Target, a metal-dependent phosphohydrolase: MPILDSWVAAWGTLAPGADPAAVHSEGQSLISRYAEPHRRYHTLAHVTEMITAFETLTGNQLAQDRAIGVLVAWFHDAIYDPRATDNEARSADVARDVCRGLGLAARHTDVVVELIEATAAHDLPSAGVAASVHDADLWILSAPAERFDDYCAQVRQEYAHVEAPAYRAGRSLILRSFLDREQIYATPLARREWTCAARSNVDRELARLAR

Starting design, a 71-residue minibinder: MKKKKEKNISPEAYMEIAELVFKYKKAVDNGDSDKDKILEKLFALFKKNPNAYHIAIQILSDFNEIFKKAQ

In silico complex, binder last:
């Protein structure tokens, strides 16, 4: 199944002795989670966009590091409830249980879990796989304008339960927090190639939210 | 004493704080007794993440600007 190609390949790199049927079954379980009816942005399309961006950022890095980042992308929104504030911690718990059950080495499991938890606040990491995961998760800010505007509409739909004044206030603060950083992105490639589009997109959305 | 590191909060936490601050303001303006339950939830968030209080104040300020433009 082409949808699971990145998942299967990452397990082949990190845990070649893992049971192929169990790897496939866990991948199908994740697909089912990303198909949940309340999801609009936080779907398999987001996972795919994040993996594509991550692979662009890591084309010359070690295979193990690239595979870890792919697993992080697959797991990082496995639990998603817009009414909760611990989604990333719960997603990390899912990842820990699956990684241990499939026989991933503890050191790799710990890294996957730590990187998932780091996506919660988008703290700016200094280097390595963490920086590439961070930037890939935020590639959407730099997307072509039509895709970025769709992303904003999708997030609004996920927060449909939030009244418009509260949504505008909270969303504006989130988006301003990215612009207020010295650097939005951590990796040299993303800093060079994504920053201008990201600032333009975020400025446009902030103006729309202010109306 | 241990070094204190404040972490950024998740987008979901920003949204929860914004929703609670808005509901609290409405409850206060309407004289609704539910304001105390809302304040309890806000204080729980302040204990969980030290930045939540600062964010709630920022959101209240932004709330006032948004309502001015809606008028």
């Amino acid at each position: 199944m082409p949808i699971l190609d990145s998942w299967v390949a990452a397990w082949g790199t990190l845990a070649p002795g893992a049971d192929p049927a169990a790897v496939h079954s866990e991948g199908q379980s994740l697909i089912s989670r990303y198909a949940e009816p309340h999801r609009r942005y936080h779907t398999l399309a987001h996972v795919t966009e994040m993996i594509t961006a991550f692979e662009t950022l890591t084309g010359n890095q070690l295979a193990q590091d690239r595979a870890i980042g792919v697993l992080v992308a697959w797991f990082h929104d496995a639990i998603y409830d817009p009414r909760a504030t611990d989604n990333e911690a719960r997603s990390a718990d899912v990842a820990r249980d699956v990684c241990r059950g499939l026989g991933l080495a503890a050191r790799h499991t710990d890294v996957v879990v730590e990187l998932i938890e780091a996506t919660a606040a988008h703290d700016l990491p200094s280097a390595g796989v963490a920086a590439s995961v961070h930037d890939a998760d935020l590639w959407i800010l730099s997307a072509p304008a039509e895709r970025f505007d769709d992303y904003c509409a999708q997030v609004r739909q996920e927060y449909a339960h939030v009244e418009a004044p509260a949504y505008r206030a909270g969303r504006s603060l989130i988006l301003r927090s990215f612009l207020d950083r010295e650097q939005i992105y951590a990796t040299p490639l993303a800093r060079r190639e994504w920053t201008c589009a990201a600032r333009s997109n975020v400025d446009r959305e902030l103006a729309r939210l202010a109306r | 004493m241990k070094k204190k590191k404040e972490k950024n909060i998740s987008p979901e936490a920003y949204m929860e704080i914004a929703e609670l601050v808005f509901k609290y303001k409405k409850a206060v303006d309407n004289g609704d007794s539910d304001k105390d339950k809302i304040l309890e939830k806000l204080f729980a968030l302040f204990k969980k993440n030290p930045n939540a209080y600062h964010i709630a104040i920022q959101i209240l300020s932004d709330f006032n600007e948004i309502f001015k433009k809606a008028q």

All structures and binding effects described here were predicted by computation, and none is an experimental finding.

The site centred on a largely nonpolar helical surface of the target, running from Pro165 to Ile174, with neighbouring patches around Thr85, His122 and Glu163. In the starting design, helix 1 of the binder placed Met15 among target Tyr159, Tyr167, Gly170, Arg171 and Ile174, while binder Lys26 formed a salt bridge with target Glu163. Helix 3 of the binder lay against target residues including Pro165, Ala169 and Leu173. Each step was made from, and compared with, the best design up to that point, called the working design.

## Step 1: Glu12 to Gln

Glu12, in binder helix 1, rested on target Thr85 and held its negative charge close to target Glu88. Were the binder to take on Gln here, the predicted result would be a large improvement in binding. Gln12 kept the Thr85 contact and added one with target Ala84. Since Gln is similar to Glu in size but neutral, the gain probably came from relieving charge repulsion. The replacement was carried forward.

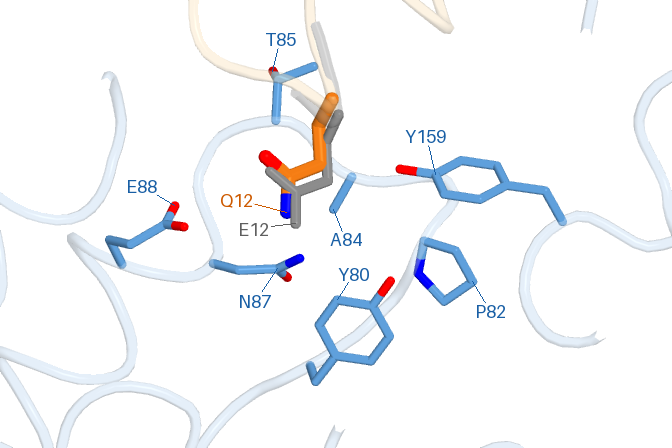
Glu12 to Gln, with the old side chain in gray, the new one in orange, and target residues including Ala84, Thr85, Asn87 and Glu88 in blue. Throughout, dashed lines are the polar contacts of just the one model drawn; the text goes by what most predictions agree on, which may be fewer bonds.

## Step 2: Phe22 to Met

Further along binder helix 1, Phe22 lay against target Glu163, Pro165 and Ala166. For the Met variant, binding was expected to be weaker than the working design's. Met22 still reached Glu163 and Ala166 but missed Pro165, and binder Met15 lost contact with target Ile174. Aromatic rings often stack well on proline, and a flexible chain may have been a poor substitute. Phe22 was retained.

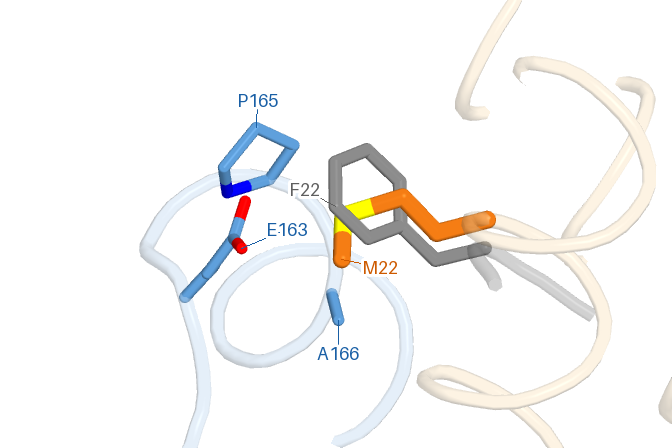
Phe22 to Met, beside target Glu163, Pro165 and Ala166.

## Step 3: Tyr14 to Met

Tyr14, in binder helix 1, touched target Leu173 and Ile174. Relative to the working design, the Met variant was predicted to bind better. Met14 met the same two residues, while binder Ala18 lost contact with target Ala166. The contacts did not explain the gain, although a pliable nonpolar chain may have fitted this aliphatic patch more closely. Met14 joined the working design.

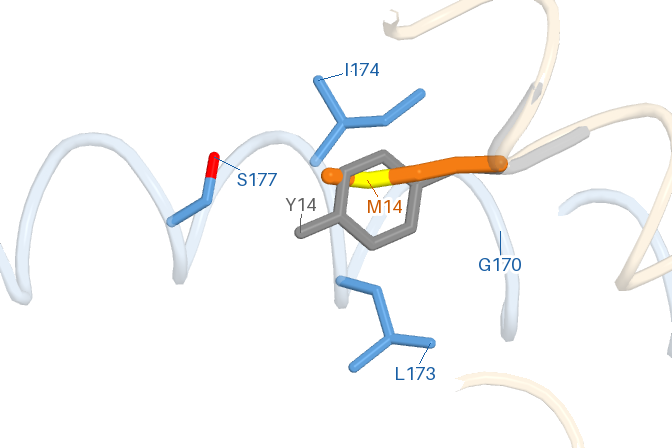
Tyr14 to Met, with target Gly170, Leu173, Ile174 and Ser177.

## Step 4: Ser10 to Leu

Ser10, in the binder loop before helix 1, only grazed target Thr85, Ala120 and Ala121. With Leu in its place, the computed result was a loss of binding, even though Leu10 made fuller contact with both alanines. The contacts did not account for this. Serine often stabilises the start of a helix, a role that Leu could have disrupted. The replacement was discarded.

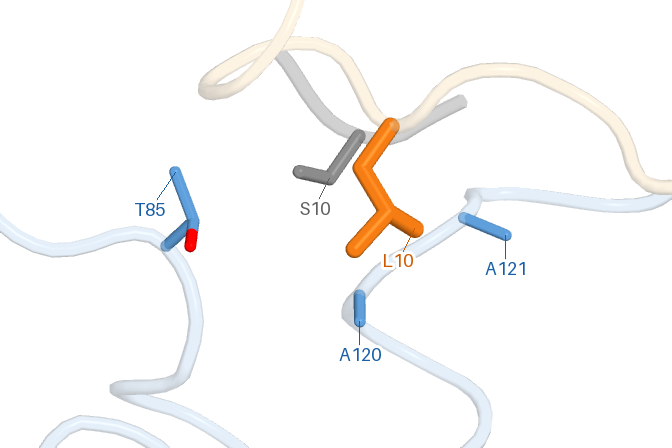
Ser10 to Leu, near target Thr85, Ala120 and Ala121.

## Step 5: Glu19 to Trp

Glu19, in binder helix 1, made marginal contact with target His161, Val162 and Ala166. For the Trp variant, binding was expected to be stronger than the working design's. Trp19 settled against His161 and Val162 and formed a hydrogen bond with target Glu163. The large indole probably covered a loop surface that Glu had left mostly unused. Trp19 was carried forward.

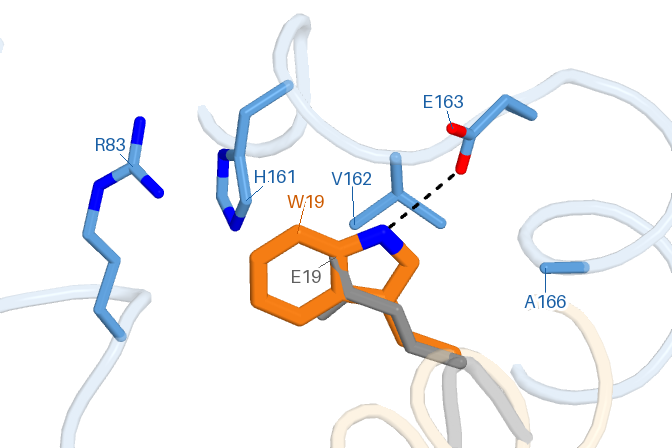
Glu19 to Trp, with target Arg83, His161, Val162, Glu163 and Ala166.

## Step 6: Lys4 to Gln

Lys4, in the binder's N-terminal loop, had no lasting contact with the target. Relative to the working design, the Gln variant was predicted to bind about the same. Gln4 also stayed off the interface, which likely explained the result, although binder Phe63 gained a contact with target Ala166. Lys4 was kept.

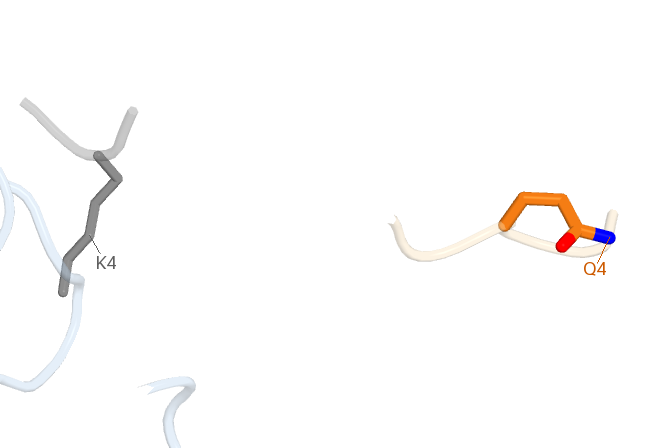
Lys4 to Gln, with the old binder overlaid on the new pose and no target residue near enough to draw.

## Step 7: Asn8 to Gln

In the working design, binder loop residue Asn8 only brushed target Ala121. Were it lengthened to Gln, the modelled result would be essentially no change in binding. Gln8 reached target Ala121, His122, Asp123 and Arg181, apparently too lightly to matter, and binder Phe63 again met target Ala166. The replacement was not adopted.

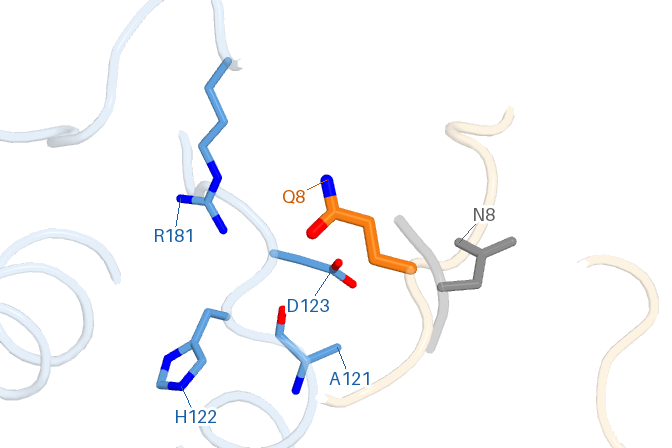
Asn8 to Gln, near target Ala121, His122, Asp123 and Arg181.

## Step 8: Pro11 to Asn and Trp19 to Asp

In binder helix 1, Pro11 sat against target His122 and Ile174, while Trp19 engaged target His161, Val162 and Glu163. For the variant with Asn11 and Asp19, binding was expected to be far weaker than the working design's. Asn11 kept only Ile174, and Asp19 only Val162. Binder Gln12, by then hydrogen bonded to target Glu88, switched to target Asn87. Both replacements removed nonpolar surface, and Asp brought negative charge toward the Glu163 loop, so either could have contributed. Neither was kept.

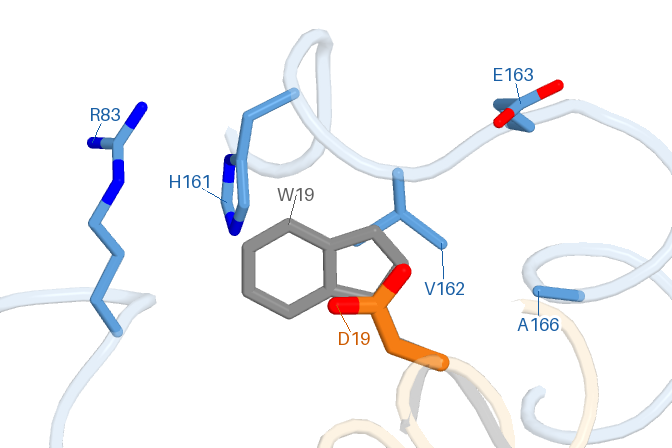
Trp19 to Asp, with target Arg83, His161, Val162, Glu163 and Ala166.

## Step 9: Lys3 to Met

Lys3, in the binder's N-terminal loop, had no consistent partner on the target. Relative to the working design, the Met variant was predicted to bind about equally well. Met3 found no partner either. The hydrogen bond from binder Gln12 to target Glu88 disappeared, suggesting that it contributed little. The working design was unchanged.

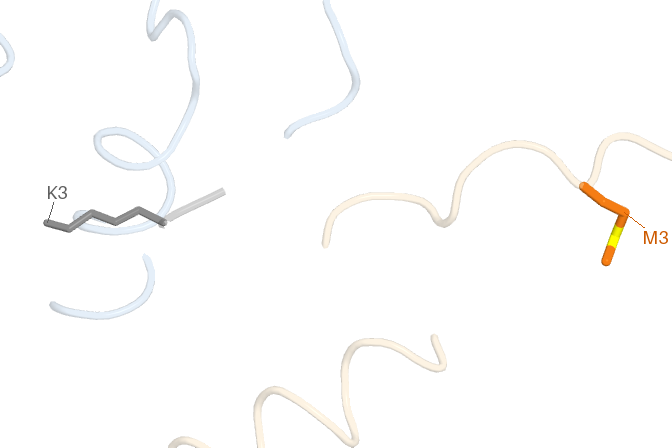
Lys3 to Met, with the old binder superimposed on the new pose and no target residue within drawing range.

## Step 10: Glu16 to Phe

Glu16, in binder helix 1, leaned on target Thr85. With Phe there, the computed result was no appreciable change in binding. Phe16 likewise touched only Thr85, so the ring apparently found little extra surface. Elsewhere, binder Gln12 gained a hydrogen bond to target Asn87, and binder Gln58 and Phe63 met target Leu173 and Ala166, respectively. Glu16 was retained.

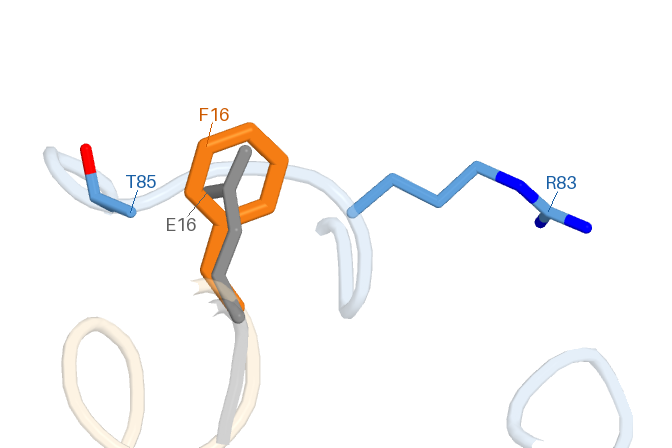
Glu16 to Phe, beside target Arg83 and Thr85.

## Step 11: Glu16 to Leu and Phe22 to Glu

In binder helix 1, Glu16 touched target Thr85, and Phe22 covered target Glu163, Pro165 and Ala166. For the variant with Leu16 and Glu22, binding was expected to be weaker than the working design's. Leu16 stayed on Thr85. Glu22 formed a hydrogen bond to the Glu163 backbone, but lost Pro165 and brought like charges together. Binder Trp19 lost its hydrogen bond to Glu163, although it, Ala18 and Gln58 gained packing contacts. Position 22 seemed the likelier cause, given steps 2 and 10, but the effects were not separated. Both replacements were dropped.

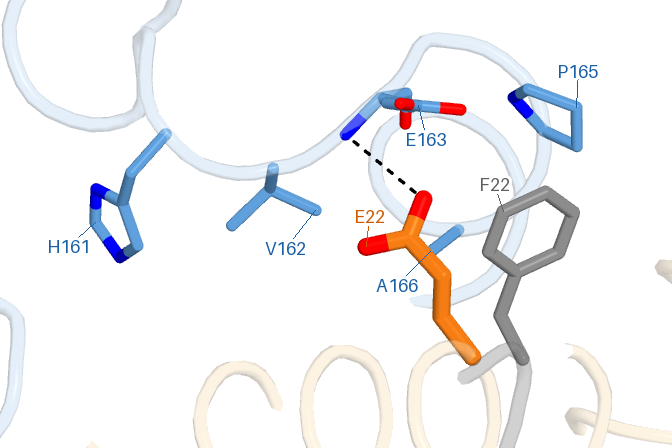
Phe22 to Glu, with target His161, Val162, Glu163, Pro165 and Ala166.

## Step 12: Phe22 to Tyr and Ile59 to Phe

Binder Phe22 lay on target Glu163, Pro165 and Ala166, and Ile59, in binder helix 3, touched target Leu173. Relative to the working design, the variant with Tyr22 and Phe59 was predicted to bind better. Tyr22 preserved the ring's contacts and formed a hydrogen bond to Glu163, while binder Trp19 traded its own bond to that residue for packing. Phe59 spread across target Ala169, Gly170 and Leu173. Binder Gln12 shifted from target Glu88 to Asn87, and binder Phe63 from target Pro165 to Ala166.

The gain may have come from the new hydroxyl, from a ring filling the space over small Ala and Gly residues, or from both. The two replacements were carried forward together.

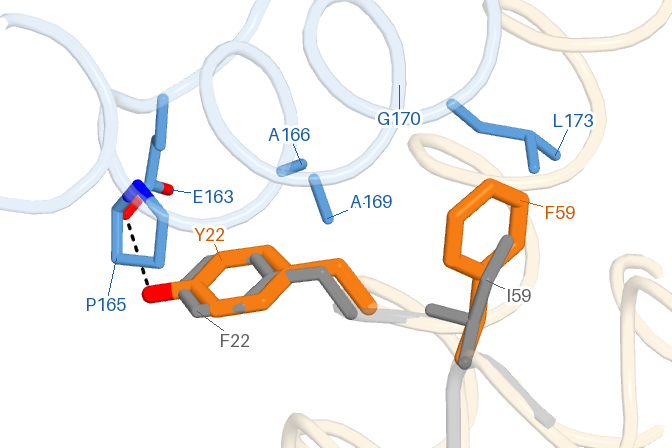
Phe22 to Tyr and Ile59 to Phe, with target Glu163, Pro165, Ala166, Ala169, Gly170 and Leu173.

## Step 13: Gln58 to Met

Gln58, in binder helix 3, made no persistent target contact in the working design. Were the binder to take on Met here, the predicted result would be a loss of binding. Met58 did reach target Leu173, so the contacts left the loss unexplained. Gln58 was kept.

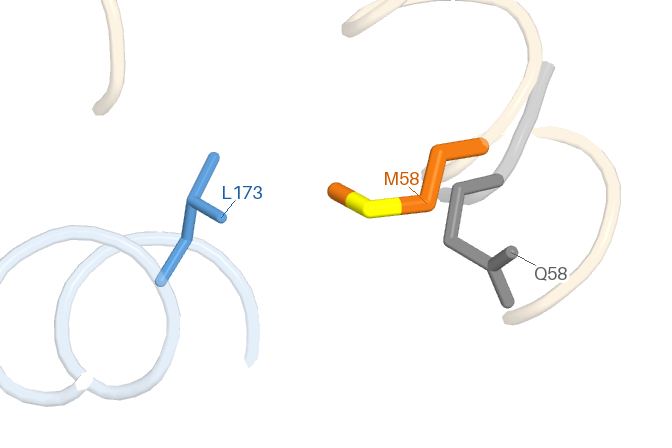
Gln58 to Met, beside target Leu173.

## Step 14: Ser61 to Glu and Ile66 to Tyr

In binder helix 3, Ser61 had no stable target contact, and Ile66 only skimmed target Pro165. For the variant with Glu61 and Tyr66, binding was expected to be on par with the working design's. Glu61 remained off the interface, while Tyr66 rested on Pro165. That contact may have added little, or the two effects may have cancelled. Neither replacement was adopted.

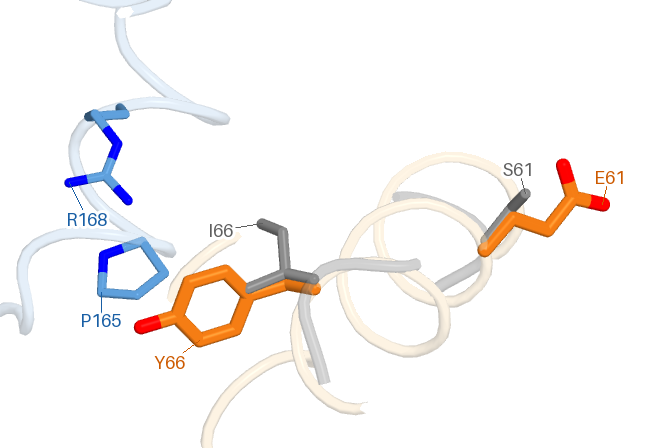
Ser61 to Glu and Ile66 to Tyr, with target Pro165 and Arg168.

## Step 15: Glu6 to Thr

Glu6, in the binder's N-terminal loop, did not reliably touch the target. Relative to the working design, the Thr variant was predicted to bind about the same, presumably because Thr6 was equally uninvolved. Glu6 was retained.

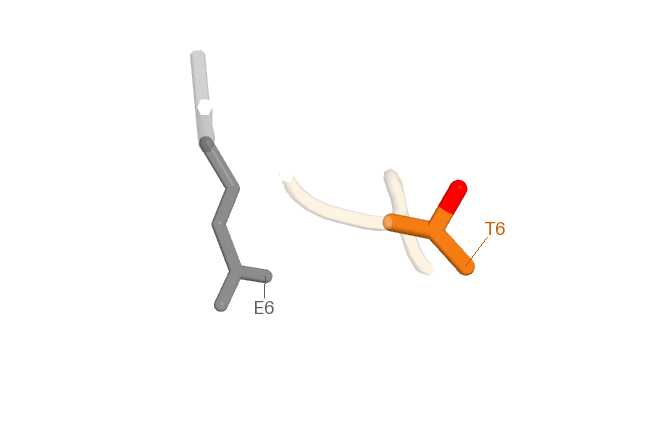
Glu6 to Thr, with the old binder overlaid on the new pose and no target residue close enough to show.

## The final design and the target's preferences

Best design overall: MKKKKEKNISPQAMMEIAWLVYKYKKAVDNGDSDKDKILEKLFALFKKNPNAYHIAIQFLSDFNEIFKKAQ

This design carried Glu12 to Gln, Tyr14 to Met, Glu19 to Trp, Phe22 to Tyr and Ile59 to Phe. It was predicted to bind far better than the starting design, and its interface was modelled with confidence.

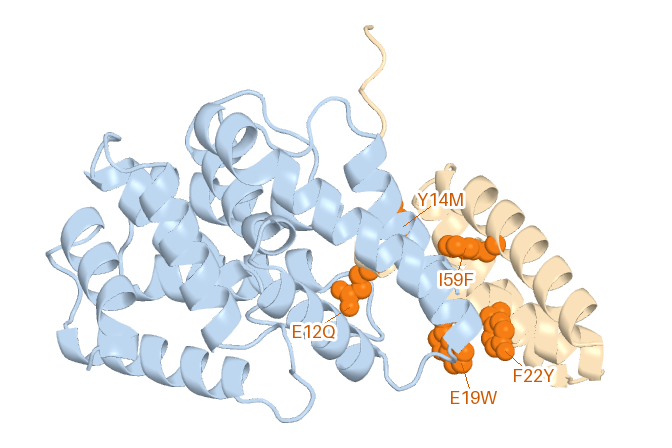
The whole final complex, with the target in pale blue, the binder in pale orange and the side chains that differ from the start as orange spheres.

The predictions favored a nonpolar core on the target helix, with binder Met14 on Leu173 and Ile174, and binder Phe59, tested only alongside Tyr22, over Ala169 and Gly170. Binder Pro11, Met15, Ile55 and Phe63 completed this core, though none was varied alone. Toward the target's Glu163 loop, they favored aromatic side chains able to donate hydrogen bonds, Trp at binder position 19 and Tyr at 22, beside the Lys26 salt bridge. At binder position 12, near target Asn87 and Glu88, they strongly favored neutral Gln over Glu.

They disfavored designs with acidic side chains near target Glu88 or Glu163, without a ring at binder position 22, or with polar residues replacing both Pro11 and Trp19. Extra nonpolar contact was not enough in itself, as Leu at binder position 10 and Met at 58 each added some and still weakened predicted binding.